# Designing a minibinder for the N-acyltransferase YncA

YncA is an N-acyltransferase from Planctomycetota, and the sequence used here may be one domain of it.

Target sequence: MYKIKLAQPGHFLDVAALDRIAWPEEPDTYIPDGEHAWRLWCEYATVLISVESQPDQRERVTGALLMFPTNTSEIFLHKIMVHPDYRGKGIGSALMQQALQDAQDVVLLTVNPENTPAVKLYESFGFNVRTRVEGYYRPHEHRLIMEFQPTT

The target's site combines a helical face (His36, Leu40, Trp41, Tyr44), strand residues (Phe68, Phe76, His78) and loops around Ile31, Asn71 and Tyr137. Our 63-residue binder meets it with two helices and the loop that follows them.

Starting binder: SIIEKFYEHFKEELKELASRYKKNDPEVEELYESFKRILKELDPNFGRAVEFDKVYEKLKKEQ

A model of the two together, with the target as the first chain:
Amino acid sequence: MYKIKLAQPGHFLDVAALDRIAWPEEPDTYIPDGEHAWRLWCEYATVLISVESQPDQRERVTGALLMFPTNTSEIFLHKIMVHPDYRGKGIGSALMQQALQDAQDVVLLTVNPENTPAVKLYESFGFNVRTRVEGYYRPHEHRLIMEFQPTT
Amino acid sequence: SIIEKFYEHFKEELKELASRYKKNDPEVEELYESFKRILKELDPNFGRAVEFDKVYEKLKKEQ
């Protein structure tokens, strides 16, 4: 069974390494954020990790979720990922549940409108489509912005 | 603020990488694009991303 915990600053290399391998179904379209960004995120943002204890008592990072506050006080969920060898064990759901359970403000994410499985998955956690933005990141990269309202 | 911390770090990291690579090097462009995506998320009116574009263009001219 895996544990969910808050990453410490020293986890940034392990999470960056996960980021490089977590997207086997999207190898040509996914761009890892790199060690520079993960260093900042583990220090200044909210990074939840899933860990598995190894025989030598080292921890293996098996999943991660990154979110941070924005200028509008809303929370942006930038990335959620699971190690390919650890899929189907509920790690992604556990990371998402922990993040949304603790949320004090609206949580936002973006998703490719054509990625129907991801949209349905986010809806299953209580996200709803807020709007569509043409060229959010790049001129031809269109995104749905989805939102989760914390319970009152 | 987290935006200010990230923006200042991103500027310094981009400047450092650009100083080691040739003009229009793909590694520098990839870092710039990655940082710009994060800035759009941190500042949803894209103001910091627009400022960052100006930083990147200035660095390219100085190479």

Every structure and outcome here is a computer prediction, not a measurement. Each round edits the running best, initially the starting binder, and edited positions always belong to the binder.

## Round 1

Problem: True or false: Ile3→Leu with Glu13→Tyr, both in helix 1, weakens predicted binding?

Solution: False, predicted binding strengthens, and both edits carry forward. Leu3 keeps isoleucine's contact with target Asn71 and also reaches Thr70. Tyr13 gives up glutamate's hydrogen bond to target His36 but still rests against it. Extra packing may help, though the edits' contributions cannot be separated.

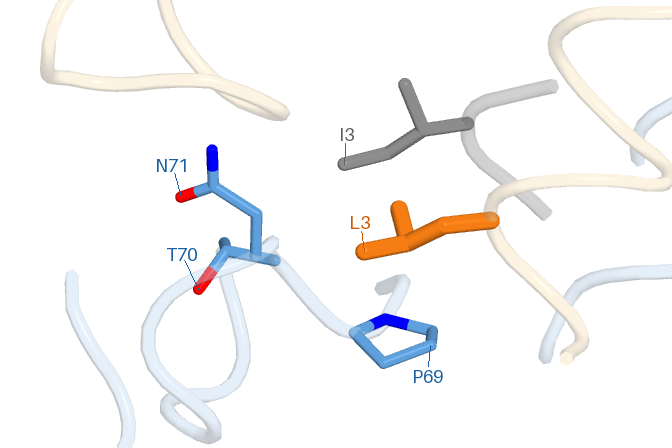
Ile3→Leu beside target Pro69, Thr70 and Asn71, with the old side chain gray, the new one orange and target residues blue. Dashes in these pictures mark polar contacts in a single prediction; some don't hold up in repeat predictions, and the text doesn't count them.

## Round 2

Problem: Suppose someone swaps in Glu27→Tyr in helix 2. Is that an upgrade for binding?

Solution: No, the prediction is more of a wash, so the running best stands. Glu27 forms a salt bridge with target Arg20, while tyrosine finds no lasting partner. That bridge appears dispensable.

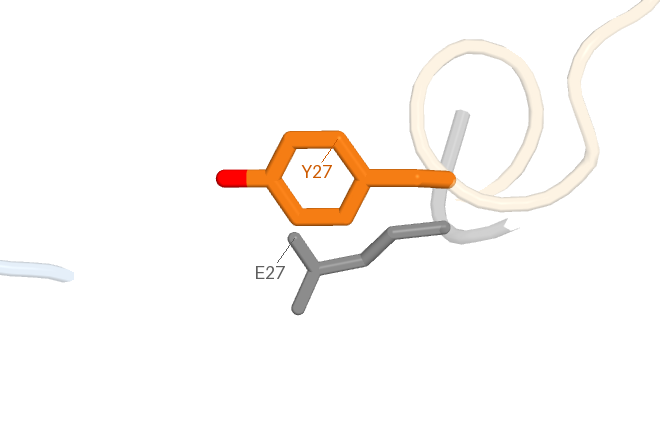
Glu27→Tyr, with the old binder laid onto the new pose and no target residue close enough to draw.

## Round 3

Problem: If you try Glu30→Gln in helix 2, what do you anticipate?

Solution: Essentially no change in predicted binding, and the edit is dropped. Glutamate leans on target Pro32, whereas the similarly sized, neutral glutamine only grazes Ile31 and Pro32. The charge seems to matter little.

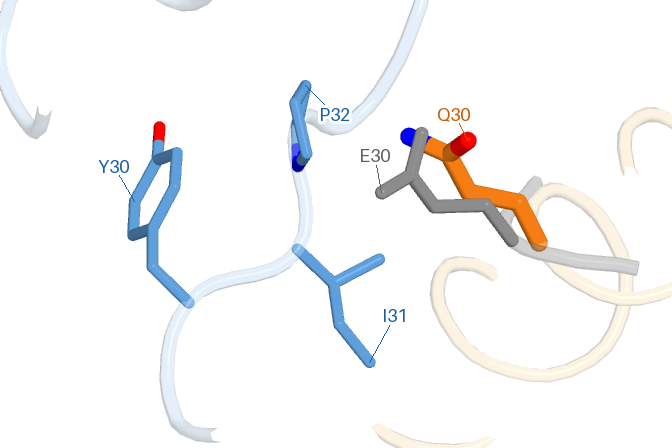
Glu30→Gln near target Tyr30, Ile31 and Pro32.

## Round 4

Problem: What is the predicted binding consequence of Glu30→Ala with Leu42→Phe, both in helix 2?

Solution: Decline. Ala30 loses target Pro32 and just brushes Ile31. Phe42 keeps leucine's contact with target Phe68 and its backbone hydrogen bond to Asn71, adding Trp41 and Pro69. However, binder Phe6 loses target Phe68, so the new ring may crowd its neighbor. Neither edit is kept.

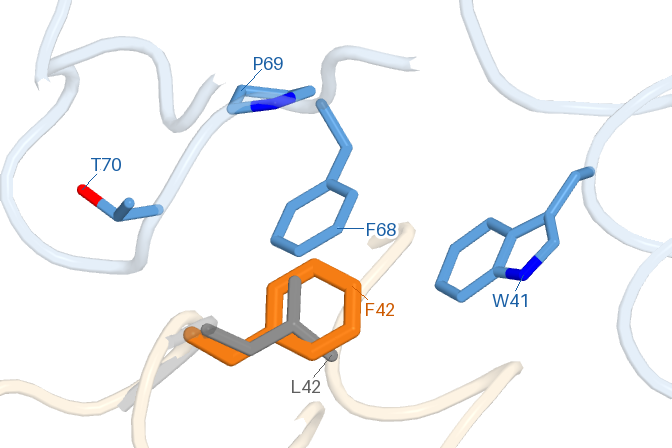
Leu42→Phe among target Trp41, Phe68, Pro69 and Thr70.

## Round 5

Problem: What is the expected outcome of Glu16→Gln in helix 1, plus Ile38→Lys and Glu41→Asp in helix 2?

Solution: Probably greatly diminished binding, so all are discarded. Position 16 loses a marginal contact with target His36. Ile38 sits against target Trp41 and Phe68; lysine keeps Trp41, meets His78 and pairs with Asp33, but puts a charge among aromatic rings. Asp41 retains glutamate's hydrogen bonds to target His78 and Tyr137 while no longer packing against His78. Burying lysine or shortening the acid could each be costly.

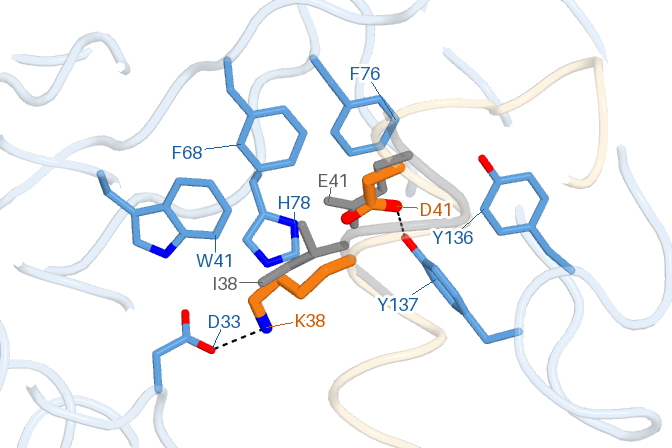
Glu41→Asp and Ile38→Lys with target Asp33, Trp41, Phe68, Phe76, His78 and Tyr137.

## Round 6

Problem: Would Glu33→Tyr, in helix 2, bind more weakly or more strongly than the running best?

Solution: More weakly, the prediction says, and the edit is dropped. Glutamate touches target Ile31 and Arg138, but tyrosine keeps only Arg138. An acid plausibly suits that positive neighbor better.

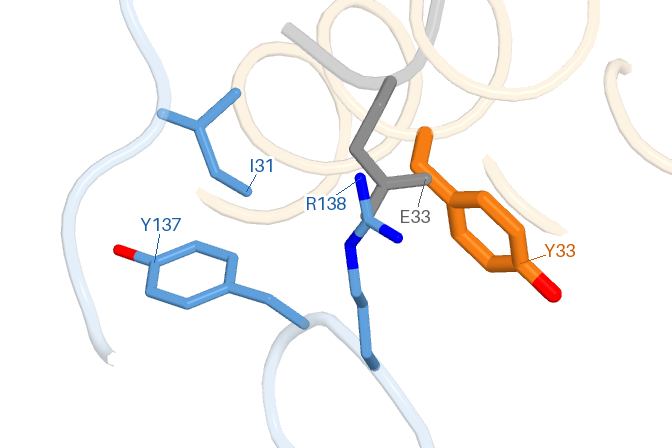
Glu33→Tyr near target Ile31, Tyr137 and Arg138.

## Round 7

Problem: True or false: Ile2→Met and Phe6→Ile in helix 1, with Glu27→Lys in helix 2, weaken predicted binding?

Solution: False; it barely shifts, and the running best stays. Met2 extends from target Pro69 to Tyr44 and Ala45. Ile6 holds target Trp41 and gains Leu40, but gives up Tyr44, Ala45 and Phe68. Lys27 loses the bridge to target Arg20. Gains and losses may cancel.

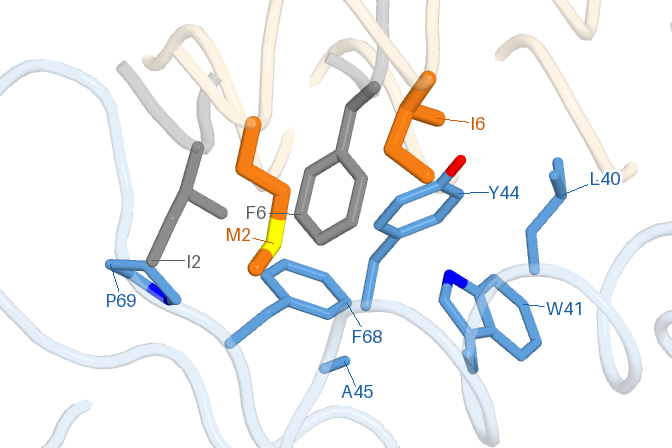
Phe6→Ile and Ile2→Met against target Leu40, Trp41, Tyr44, Ala45, Phe68 and Pro69.

## Round 8

Problem: Would swapping in Glu30→Trp, Lys40→Phe and Glu41→Ser, all in helix 2, be an upgrade?

Solution: No, a large predicted downgrade, and none is kept. Trp30 adds target Ile31 and a hydrogen bond to the Pro32 backbone. Position 40 shifts from target Tyr136 to Tyr137. Ser41 still bonds to target His78 but loses Tyr137 entirely. Serine may be too short for this aromatic pocket, though it is not tested alone.

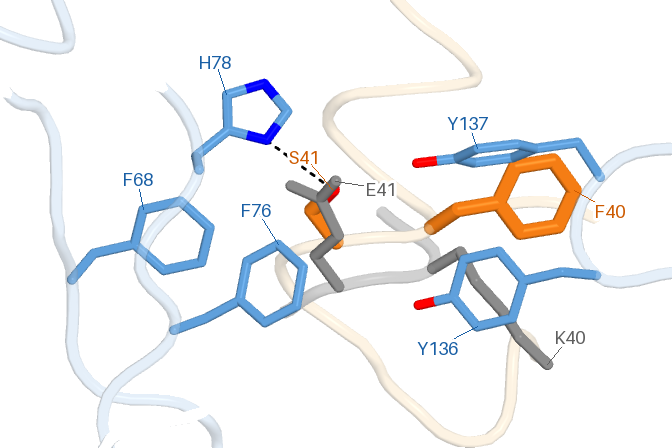
Glu41→Ser and Lys40→Phe with target Phe68, Phe76, His78, Tyr136 and Tyr137.

## Round 9

Problem: What would you anticipate from Lys5→Tyr with Tyr13→Leu, both in helix 1?

Solution: A decline in predicted binding, leaving the running best unchanged. Lys5 lies against target Tyr44, whereas tyrosine makes no stable contact. Leu13 still touches target His36, but without an aromatic ring. Either change could be responsible.

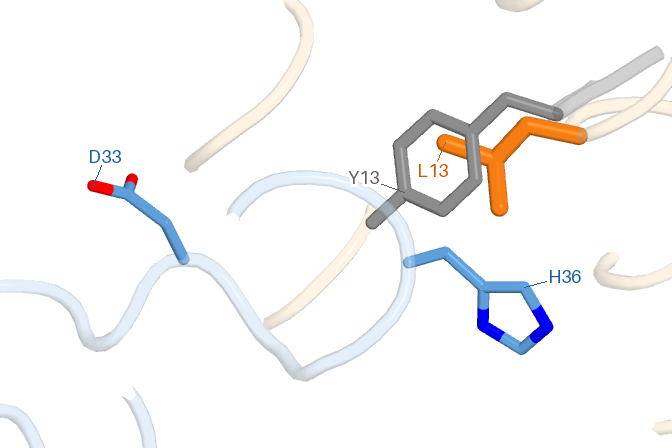
Tyr13→Leu near target Asp33 and His36.

## Round 10

Problem: Which verdict describes the predicted effect of Arg37→Asn and Leu42→His in helix 2, plus Pro44→Leu in the loop?

Solution: Decline. It is a steep one, and the edits are discarded. Beforehand, Arg37 pairs with target Glu141 and touches Ile31 and Tyr137, Leu42 meets Phe68, and Pro44 meets Thr72. The variant cannot be placed reliably on the target, so its contacts offer no explanation.

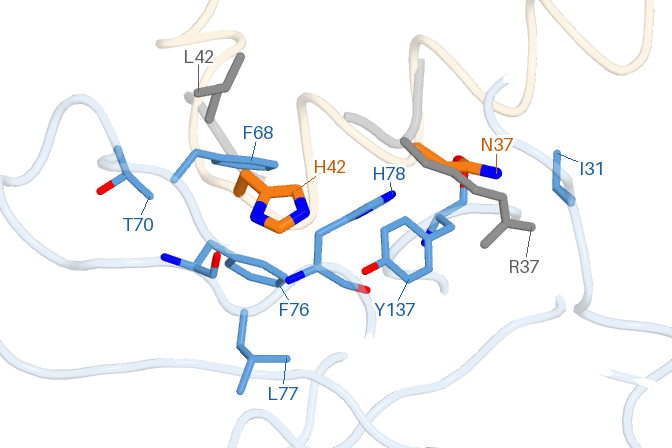
Leu42→His and Arg37→Asn, laid onto the earlier design's pose, near target Ile31, Phe68, His78 and Tyr137.

## Round 11

Problem: What is the expected outcome of Arg37→Ile, Lys40→Trp and Leu42→Phe, all in helix 2?

Solution: Probably much diminished binding, so none carries forward. Ile37 keeps target Tyr137 but loses Ile31 and the Glu141 salt bridge. Trp40 stays on target Tyr136, adding a bond to its backbone. Phe42 preserves leucine's contacts, yet binder Phe6 again loses target Phe68. The missing bridge and crowding are both suspects.

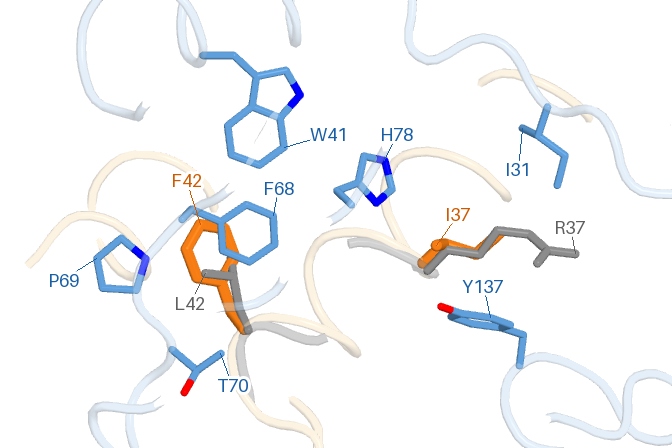
Arg37→Ile and Leu42→Phe with target Ile31, Trp41, Phe68 and Tyr137.

## Round 12

Problem: Would His9→Ala, in helix 1, bind more weakly or more strongly than the running best?

Solution: Probably neither; the predictions are roughly equal, and His9 stays. Alanine still touches target Leu40 but loses histidine's packing and hydrogen bond with Tyr44, suggesting these contribute little.

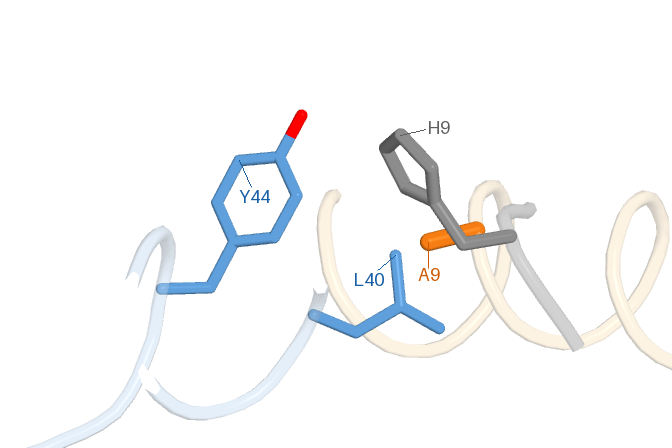
His9→Ala beside target Leu40 and Tyr44.

## Round 13

Problem: True or false: Leu42→Val, at the end of helix 2, weakens predicted binding?

Solution: False; it hardly moves, and Leu42 stays. Valine preserves both the contact with target Phe68 and the backbone bond to Asn71. A smaller aliphatic side chain apparently suffices.

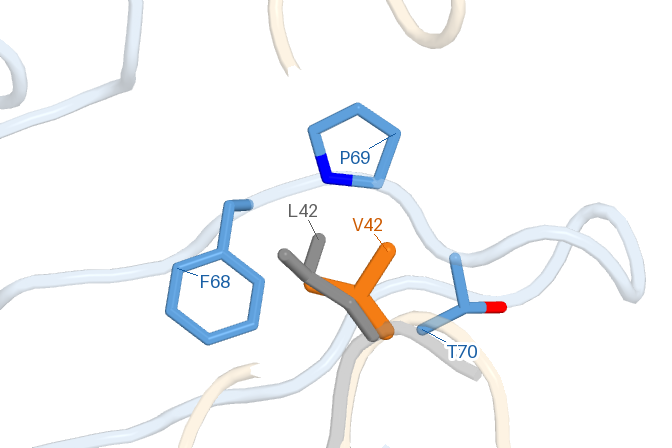
Leu42→Val near target Phe68, Pro69 and Thr70.

## Round 14

Problem: Suppose someone swaps in Phe6→Met in helix 1, with Phe35→Tyr and Lys36→Arg in helix 2. Is that an upgrade?

Solution: Yes, a predicted upgrade, and all three carry forward. Met6 contacts target Leu40 and Trp41, giving up Tyr44, Ala45 and Phe68. Positions 35 and 36 previously had no consistent partner. Now the Tyr35 hydroxyl bonds to target His36, and Arg36 bonds to the backbone of target Tyr137. These hydrogen bonds plausibly help, though no edit is isolated.

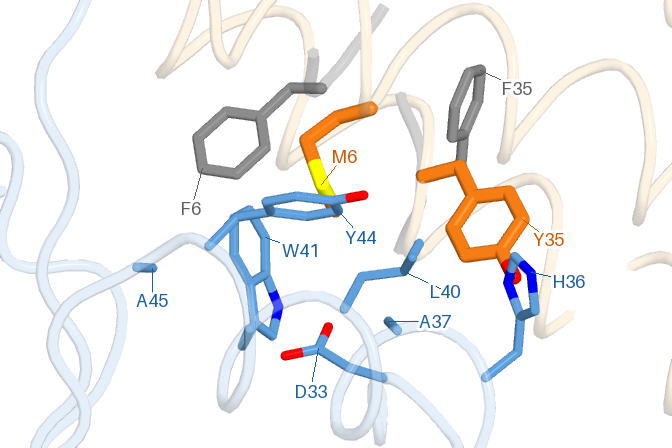
Phe6→Met and Phe35→Tyr with target His36, Leu40, Trp41 and Tyr44.

## Round 15

Problem: If you try Lys5→Ile in helix 1, with Ser34→Val and Lys40→Ile in helix 2, what do you anticipate?

Solution: An improvement in predicted binding, giving a new running best. Ile5 stays against target Tyr44. Val34 trades serine's hydrogen bond to target Asp33 for packing against Ile31 and Asp33. Ile40 exchanges lysine's bonds to the backbone of target Tyr136 and Tyr137 for packing against both residues. Together, these branched side chains probably bury more nonpolar surface.

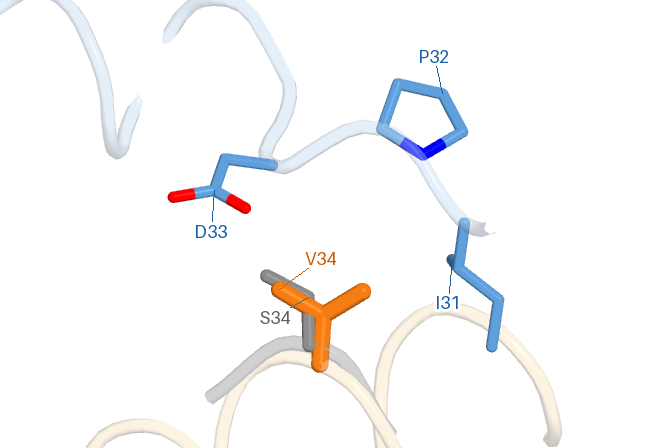
Ser34→Val beside target Ile31, Pro32 and Asp33.

## Round 16

Problem: What is the predicted binding consequence of Pro44→Arg in the loop?

Solution: Improvement. Proline touches only target Thr70 and Thr72. Arginine keeps both, reaches Leu108, forms a salt bridge with Glu74, and hydrogen-bonds to Tyr136 and, through its backbone, Asn71. Those gains apparently outweigh the nearby positive charge of target Arg130. The edit carries forward.

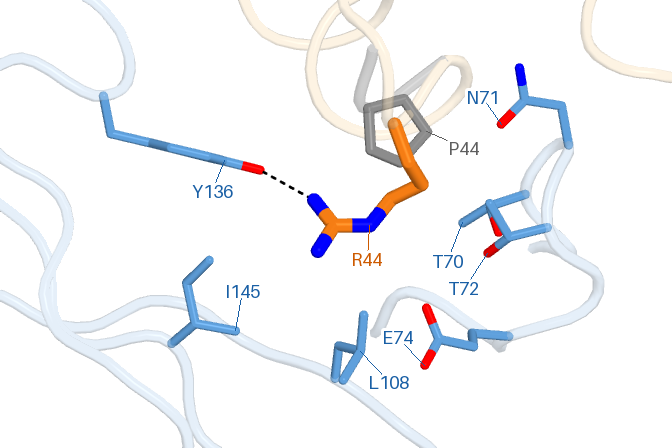
Pro44→Arg among target Thr70, Asn71, Thr72, Glu74, Leu108 and Tyr136.

## Round 17

Problem: What is the expected outcome of Glu33→Leu, Arg37→Asp and Leu42→Phe, all in helix 2?

Solution: Probably sharply diminished binding, so the running best stands. Leu33 loses the salt bridge to target Arg138. Asp37 picks up that partner but abandons target Glu141. Phe42 adds target Trp41 while losing the backbone bond to Asn71. The new charge pair seems unable to offset these losses.

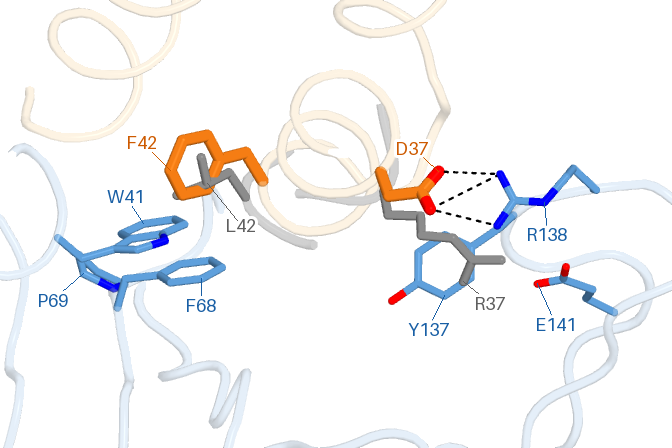
Leu42→Phe and Arg37→Asp with target Trp41, Phe68, Arg138 and Glu141.

## The resulting design

The overall best comes from round 16 and includes the edits from rounds 1, 14 and 15. It is predicted to bind far better than the starting binder, with a confidently modelled interface.

Final binder: SILEIMYEHFKEYLKELASRYKKNDPEVEELYEVYRRILIELDRNFGRAVEFDKVYEKLKKEQ

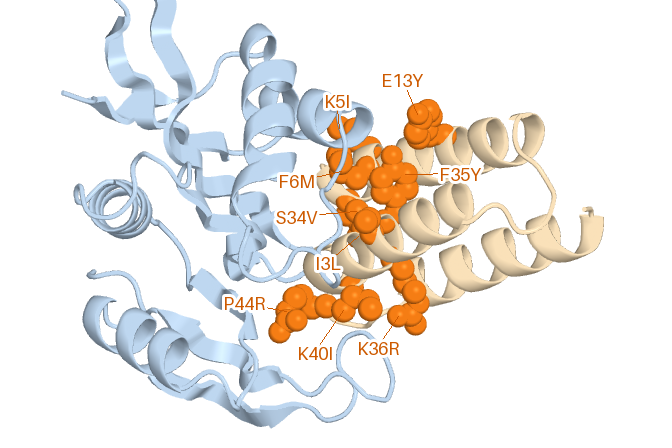
The final complex, with the target pale blue, the binder pale orange and side chains that differ from the start as orange spheres.

## What this target wants

The predictions favor a hydrophobic helix 1, with binder Ile2, Ile5 and Met6 covering the target's Leu40, Trp41 and Tyr44, and Leu3 beside Asn71. Binder Tyr13 and Tyr35 engage target His36.

Along helix 2, they favor aliphatic side chains at 34, 38, 40 and 42, combined with specific polar partners. Binder Glu33 pairs with target Arg138, Arg37 with Glu141, and Arg36 with the Tyr137 backbone, while Glu41 bonds to target His78 and Tyr137. In the loop, Arg44, which reaches target Glu74, is the only gain traced to a single edit. Binder positions 9, 27 and 30 look more forgiving.

The predictions argue against tyrosine at binder position 33. They also disfavor replacing Arg37, shortening Glu41, charging position 38 or putting a ring at 42, although those changes appear only in combinations, so their individual costs remain uncertain.